# Designing a minibinder against an anti-sigma factor antagonist

The binder covers a largely helical surface of an anti-sigma factor antagonist from Streptosporangiales, where small and hydrophobic side chains lie beside several arginines. The 88-residue minibinder starts with its fourth helix across this surface and its first helix alongside, and also meets the target's N-terminal stretch. All structures and binding effects described here are computed predictions, not experimental measurements.

Target sequence: MNGVHLSGVLPGRTAGAGQAEEDNMTVTPSAPPSDRIVVKLSGGLDSAAAPALREQLIDVLHRGTGVLVLDLSRVLSCDTAGLAVLIGTQRRARLLGTTISLLAPSPVVAKVLRSTGLDRSFSFCAA

Starting binder: MTLLERYIMEALDDVIKDIKEIEKQGTPAAKKLAKIRKKLEKAETYKEVEKIAKEAAKVASKNSAPDYIRLLVYVPLLLMNLEDAKKQ

Structure prediction before any mutation:
Amino acid sequence: MNGVHLSGVLPGRTAGAGQAEEDNMTVTPSAPPSDRIVVKLSGGLDSAAAPALREQLIDVLHRGTGVLVLDLSRVLSCDTAGLAVLIGTQRRARLLGTTISLLAPSPVVAKVLRSTGLDRSFSFCAA
Amino acid sequence: MTLLERYIMEALDDVIKDIKEIEKQGTPAAKKLAKIRKKLEKAETYKEVEKIAKEAAKVASKNSAPDYIRLLVYVPLLLMNLEDAKKQ
């Protein structure tokens, strides 16, 4: 009865279906490249920029590196959508084995990170 | 679990945990979010999660209290990860 069958069912919430849970779901990633990458962000870190910025940062992560530094020195405004891109990038980096660090956030960006408690999700480079 | 599934589940967990913190306030908005959290915990498909997460964002965006700001970060993060799943 129903409806459109959506692709993608949440892991571990499907009931009644078969369950081949031992099909070797564990994946050991290859060693990442050892170089570091510095990406300078510019403009507003906001909902208008978020989709394009997110795609660019995912592409950078897929190039593979041990360390990704996000230089925020040219980012003077930030909203929650922009923060979502930063957090999403950090979460992807962690699972890929890349260390992410933030460099030179403005007082405005630093305050938003601190007020949300999300500053604890990041390392910060010394200026 | 694939990496995409991990990103989705981690973002969903962030939303649920944040709502649980907001629930402690006992305000009308917090009680609304508690009902939404229970729906999120029962959801079985990405489409259901997407619809329910948007309800949570609506409640949070109508509140001026700073306690809701983190939810306005986590729901967009979850929605962006769910959008990636549609491209697969």

Each mutant is built on and compared with the template, the best design so far. Substitutions always refer to the binder.

## Helix 1 and the first half of helix 4

What does L4I, in helix 1, do to predicted binding?

Result: Computed binding goes down. Binder L4 has no consistent target contact, and isoleucine only grazes target R92, while binder Y46 gains contact with target P11. These contacts do not explain the decline, though β-branched isoleucine generally suits a helix less well than leucine.

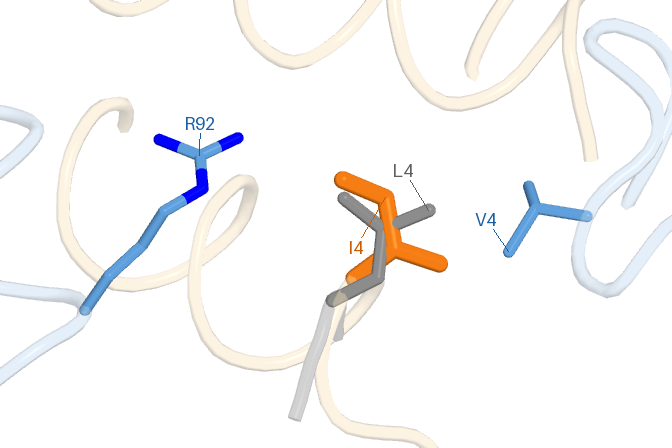
L4I near target V4 and R92, with the old side chain gray, the new one orange and target residues blue. Throughout, dashed lines are the polar contacts of just the one model drawn; a bond that most other predictions lack is treated as absent in the text.

How does a mutant combining L40I in helix 2 with L72V in helix 4 fare?

Result: It underperforms badly in silico, and the model cannot place it reliably. In the template, the backbones of binder L40 and L72 hydrogen-bond to target R13 and T80, respectively, and L72 also rests against that threonine. Both replacements are β-branched and might strain their helices, but their effects cannot be separated.

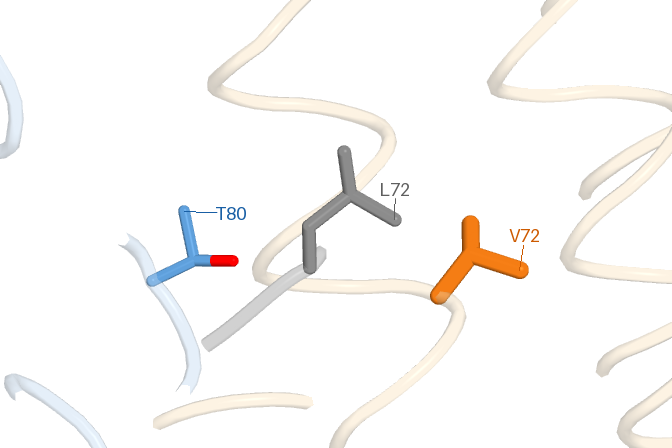
L72V beside target T80, with the mutant overlaid on the template's pose.

What follows from V73Q, in helix 4?

Result: The mutant is far less likely to bind, by the model, which finds no dependable arrangement for it. Binder V73 nestles among target T80, L83, A84 and L118. This mostly nonpolar pocket probably accommodates a longer, polar amide poorly.

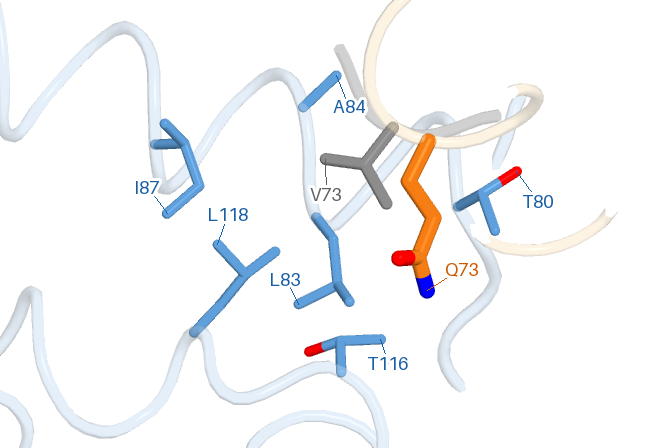
V73Q overlaid on the template's pose, among target T80, L83, A84, I87, T116 and L118.

## The second half of helix 4 and the region around helix 3

How does M80Q, further along helix 4, compare?

Result: Predicted binding is improved, and this mutant becomes the template. Methionine lies against target R54, A84 and V85, whereas glutamine keeps only R54. Elsewhere, binder P66 gains contact with target S115. An amide may be a comfortable neighbor for arginine, but the contacts give no clear reason for the gain.

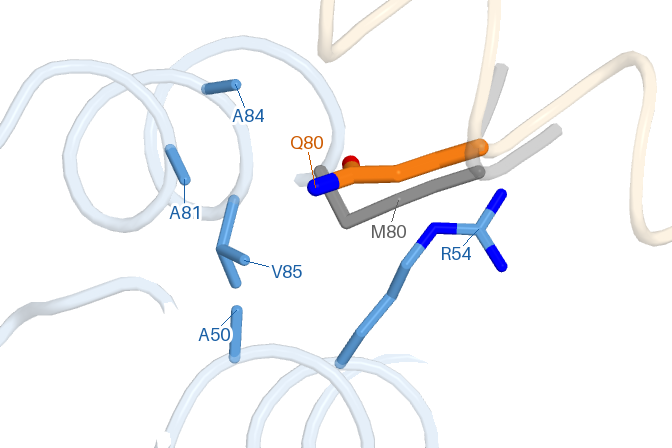
M80Q with target A50, R54, A81, A84 and V85.

What is the effect of reversing a charge in helix 3 with K47E?

Result: The substitution is predicted to be deleterious. Neither side chain contacts the target consistently, yet the binder settles differently. Binder L77 reaches target G88, while binder P66 leaves target S115 and the backbone of binder L72 loses its hydrogen bond to target T80. Any effect of the charge is presumably indirect.

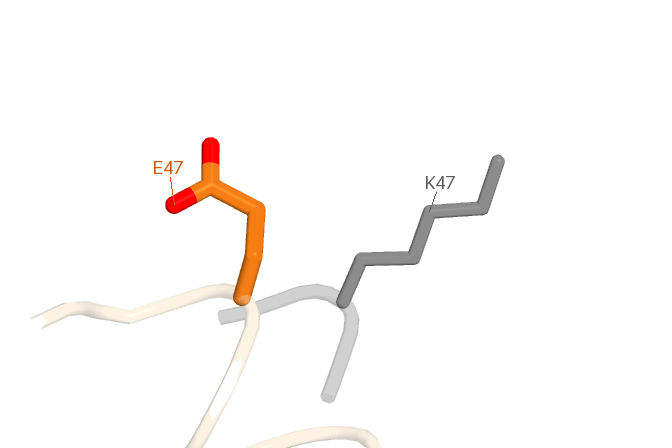
K47E, with no target residue close enough to be drawn.

What happens when E44K, in the loop before helix 3, accompanies N81Q in helix 4?

Result: Computed binding drops sharply. Binder E44 has no stable contact in this template, and lysine merely brushes target V9 and L10. At binder position 81, the longer amide hydrogen-bonds to target R92 instead of R54. The links from binder P66 to target S115 and from the binder L72 backbone to target T80 also disappear. Amide reach may matter, although the loop substitution could contribute.

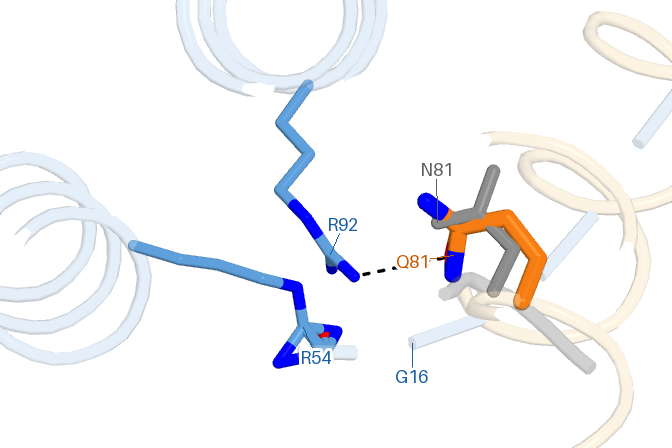
N81Q with target G16, R54 and R92.

How does helix 4 respond to L72G together with Q80F?

Result: The mutant outperforms the template in silico, and both substitutions are carried forward. Glycine gives up leucine's side-chain contact with target T80 but keeps the backbone hydrogen bond. Phenylalanine retains contact with target R54 and extends to A50. An aromatic face plausibly suits the arginine and the small nonpolar residues around it, but neither substitution can be credited alone.

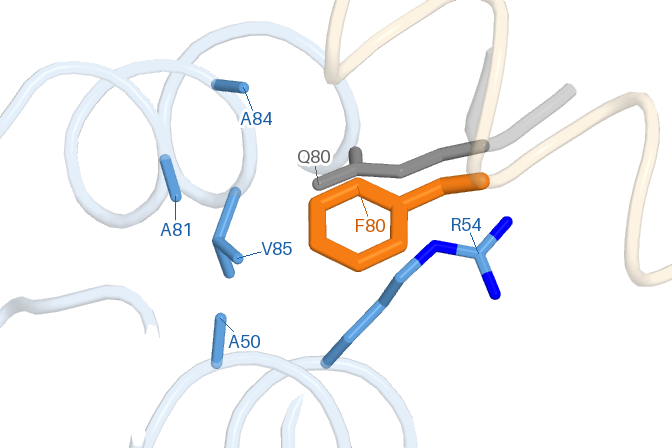
Q80F with target A50, R54, A81, A84 and V85.

What does an extra methylene do in V49I, in helix 3?

Result: It is predicted to be roughly neutral, so the template keeps valine. The contact between binder position 49 and target L10 is lost, and as the binder repositions, its K87 forms a salt bridge with target E55. Either these changes offset each other or the L10 contact contributes little.

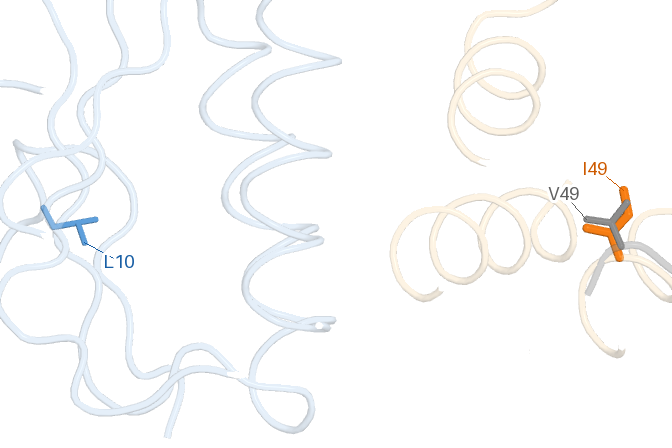
V49I beside target L10.

What comes of shortening a side chain in helix 4 with N81S?

Result: Predicted binding is greatly reduced. In this template, binder N81 hydrogen-bonds to target R54 and R92. Serine holds neither, and the binder moves, bringing its L3 against target L95. Taken with the glutamine mutant, this suggests that asparagine has a suitable length for these arginines.

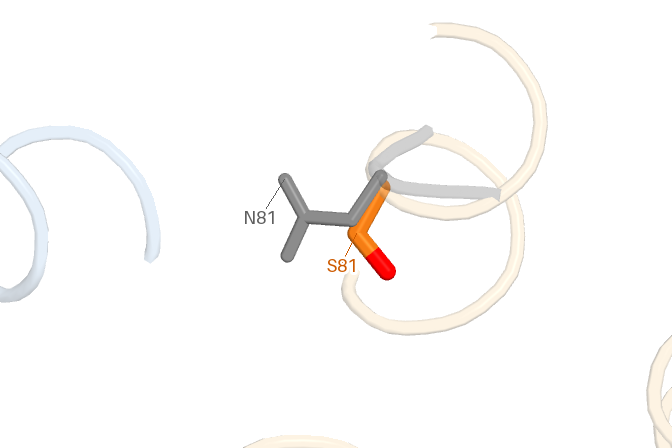
N81S, with the template overlaid on the mutant's pose and no target residue close enough to be drawn.

## The length of helix 4 and its neighbor, helix 1

How do L12F in helix 1 and I69F in helix 4 perform together?

Result: This mutant is less likely to bind, by the model. Binder position 12 loses contact with target L10. Position 69, which touches target T116 as isoleucine, now also reaches target T80, L83 and V112, and the binder sits differently. Broader contact at one site does not guarantee a better prediction, though either ring could be responsible.

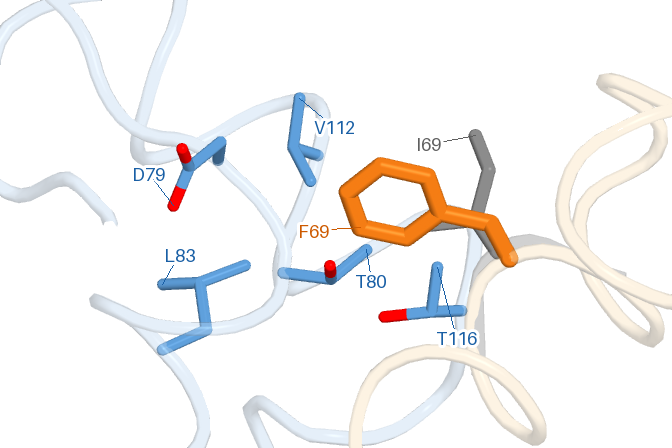
I69F with target D79, T80, L83, V112 and T116.

What is predicted for E10V in helix 1 combined with F80N in helix 4?

Result: Computed binding falls steeply. Valine still touches target R91 but cannot form glutamate's salt bridges to R91 and R94. Asparagine only skims target R54, where phenylalanine covers A50 and R54. The backbone of binder G72 also loses its hydrogen bond to target T80. Lost charge pairing and lost coverage are both plausible causes.

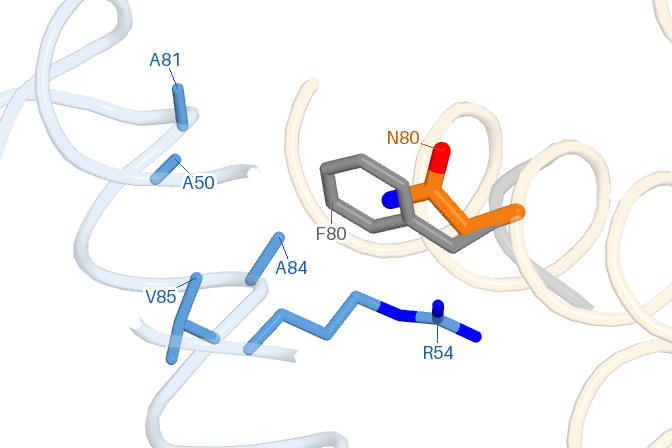
F80N with target A50, R54, A81, A84 and V85.

Where does R70Y, early in helix 4, leave the design?

Result: It is predicted to be strongly deleterious, and no trustworthy complex emerges. Binder R70 hydrogen-bonds to the backbone of target T116 while lying against T116 and L118. A rigid tyrosine probably cannot reproduce this combination of a flexible nonpolar stem and a hydrogen-bond-donating tip.

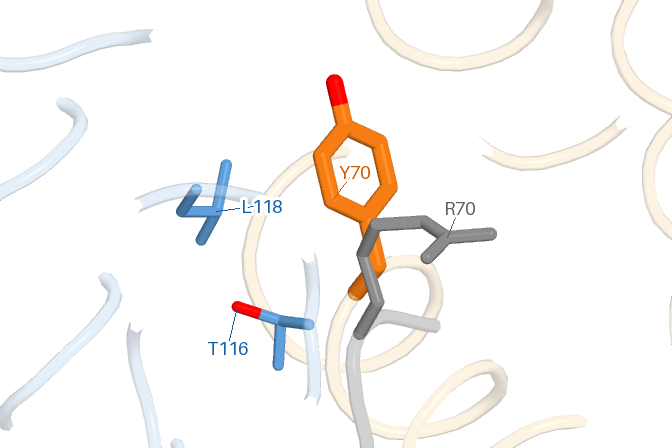
R70Y with target T116 and L118.

What if helix 4 carries both L77Y and F80I?

Result: The mutant underperforms in silico by a wide margin. Binder L77 lightly contacts target A84, I87, G88 and R91, whereas tyrosine presses against G88 and R91. Isoleucine at binder position 80 keeps target R54 but loses A50. The binder is displaced, and its N81 no longer hydrogen-bonds to target R54. Tyrosine may be too bulky here, but the isoleucine confounds that reading.

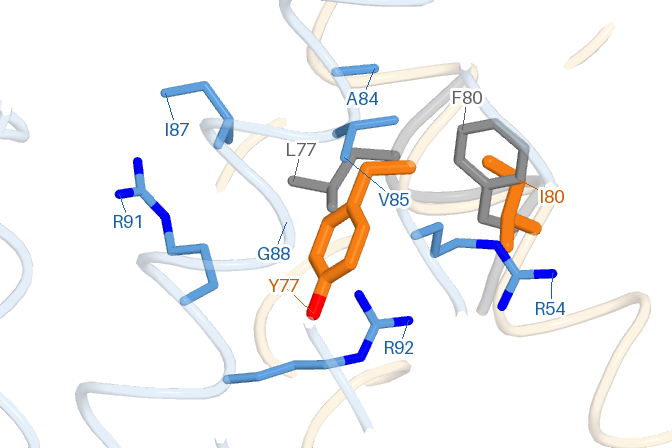
L77Y and F80I with target R54, A84, V85, I87, G88, R91 and R92.

What difference does P76N make in the middle of helix 4?

Result: Computed binding goes up, and the template adopts the substitution. Proline touches target A81. Asparagine keeps that contact, and also lies against and hydrogen-bonds to target T80, as the backbone bond from binder G72 to that threonine disappears. Binder F80 gains contact with target A81. The benefit may come from pairing an amide with threonine, from removing a proline inside a helix, or both.

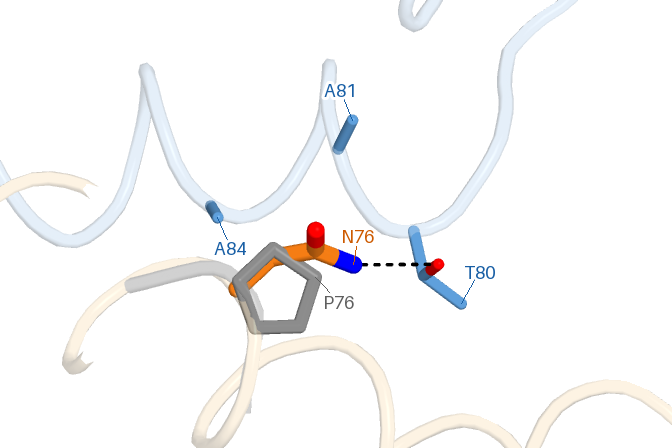
P76N with target T80, A81 and A84.

How does replacing arginines in helices 1 and 4, with R6F and R70L, turn out?

Result: The model makes this mutant much less likely to bind. Binder position 6 loses target L95. Leucine at binder position 70 keeps target L118 but loses T116, including the backbone hydrogen bond. The binder reorients, and its Y7 leaves target R92 and L95. Although R6F may contribute, the outcome agrees with R70Y in suggesting that arginine's polar tip matters.

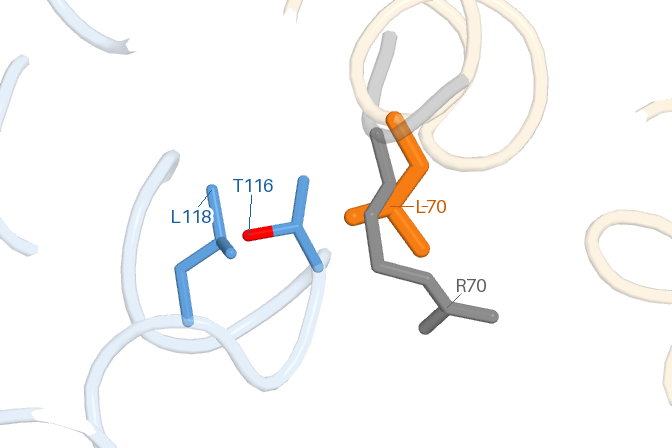
R70L with target T116 and L118.

What does L77F do on its own in helix 4?

Result: Predicted binding is reduced. Leucine contacts target I87 and R91, while phenylalanine trades I87 for G88. Tyrosine at this position also leans on G88, so the site probably fits an aliphatic side chain better than a ring.

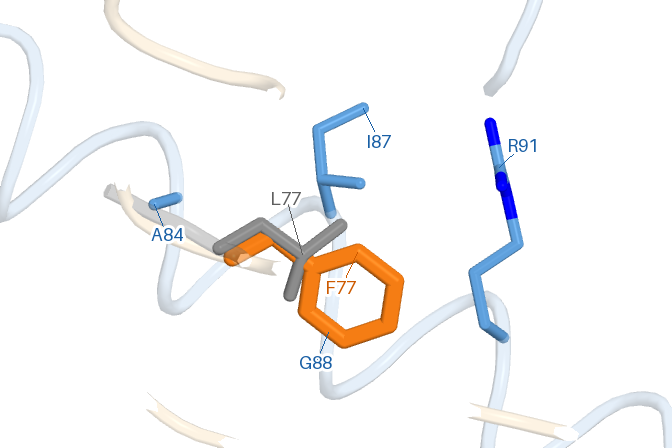
L77F with target A84, I87, G88 and R91.

## The whole interface

The best design is the template produced by P76N, which differs from the start by L72G, P76N and M80F. It far outperforms the starting binder in silico, and its interface is predicted with confidence.

Final binder: MTLLERYIMEALDDVIKDIKEIEKQGTPAAKKLAKIRKKLEKAETYKEVEKIAKEAAKVASKNSAPDYIRLGVYVNLLLFNLEDAKKQ

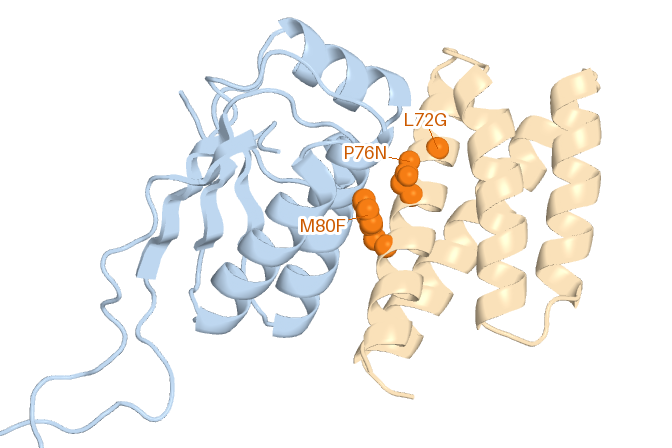
The final complex, with the target pale blue, the binder pale orange and side chains that differ from the start as orange spheres.

## What this target wants from a binder

The predictions favor an interface carried by helix 4. They favor arginine at binder position 70 for the backbone of target T116, a compact hydrophobe at 73 for the pocket around target L83 and L118, asparagine at 76 for target T80, and leucine at 77 for target I87 and R91. Phenylalanine at binder position 80 covers target A50, R54, A81, A84 and V85, though it enters only alongside G72, and glutamine also outperforms the original methionine in silico. Asparagine is preferred at binder position 81, even though its hydrogen bonds are not among the final model's consistent contacts.

Around this core, the final model pairs binder D14 with target R91, binder D84 with target R54 and R92, and binder K87 with target E55, while binder R6 and Y7 cover target L95. Of these binder residues, only R6 is varied, and never alone, so their individual importance remains uncertain.

The predictions disfavor glutamine at binder position 73, aromatic rings at 77, and the tested replacements of R70 and N81. They also caution against treating residues outside the contact surface as free to change, or added contacts as sure gains.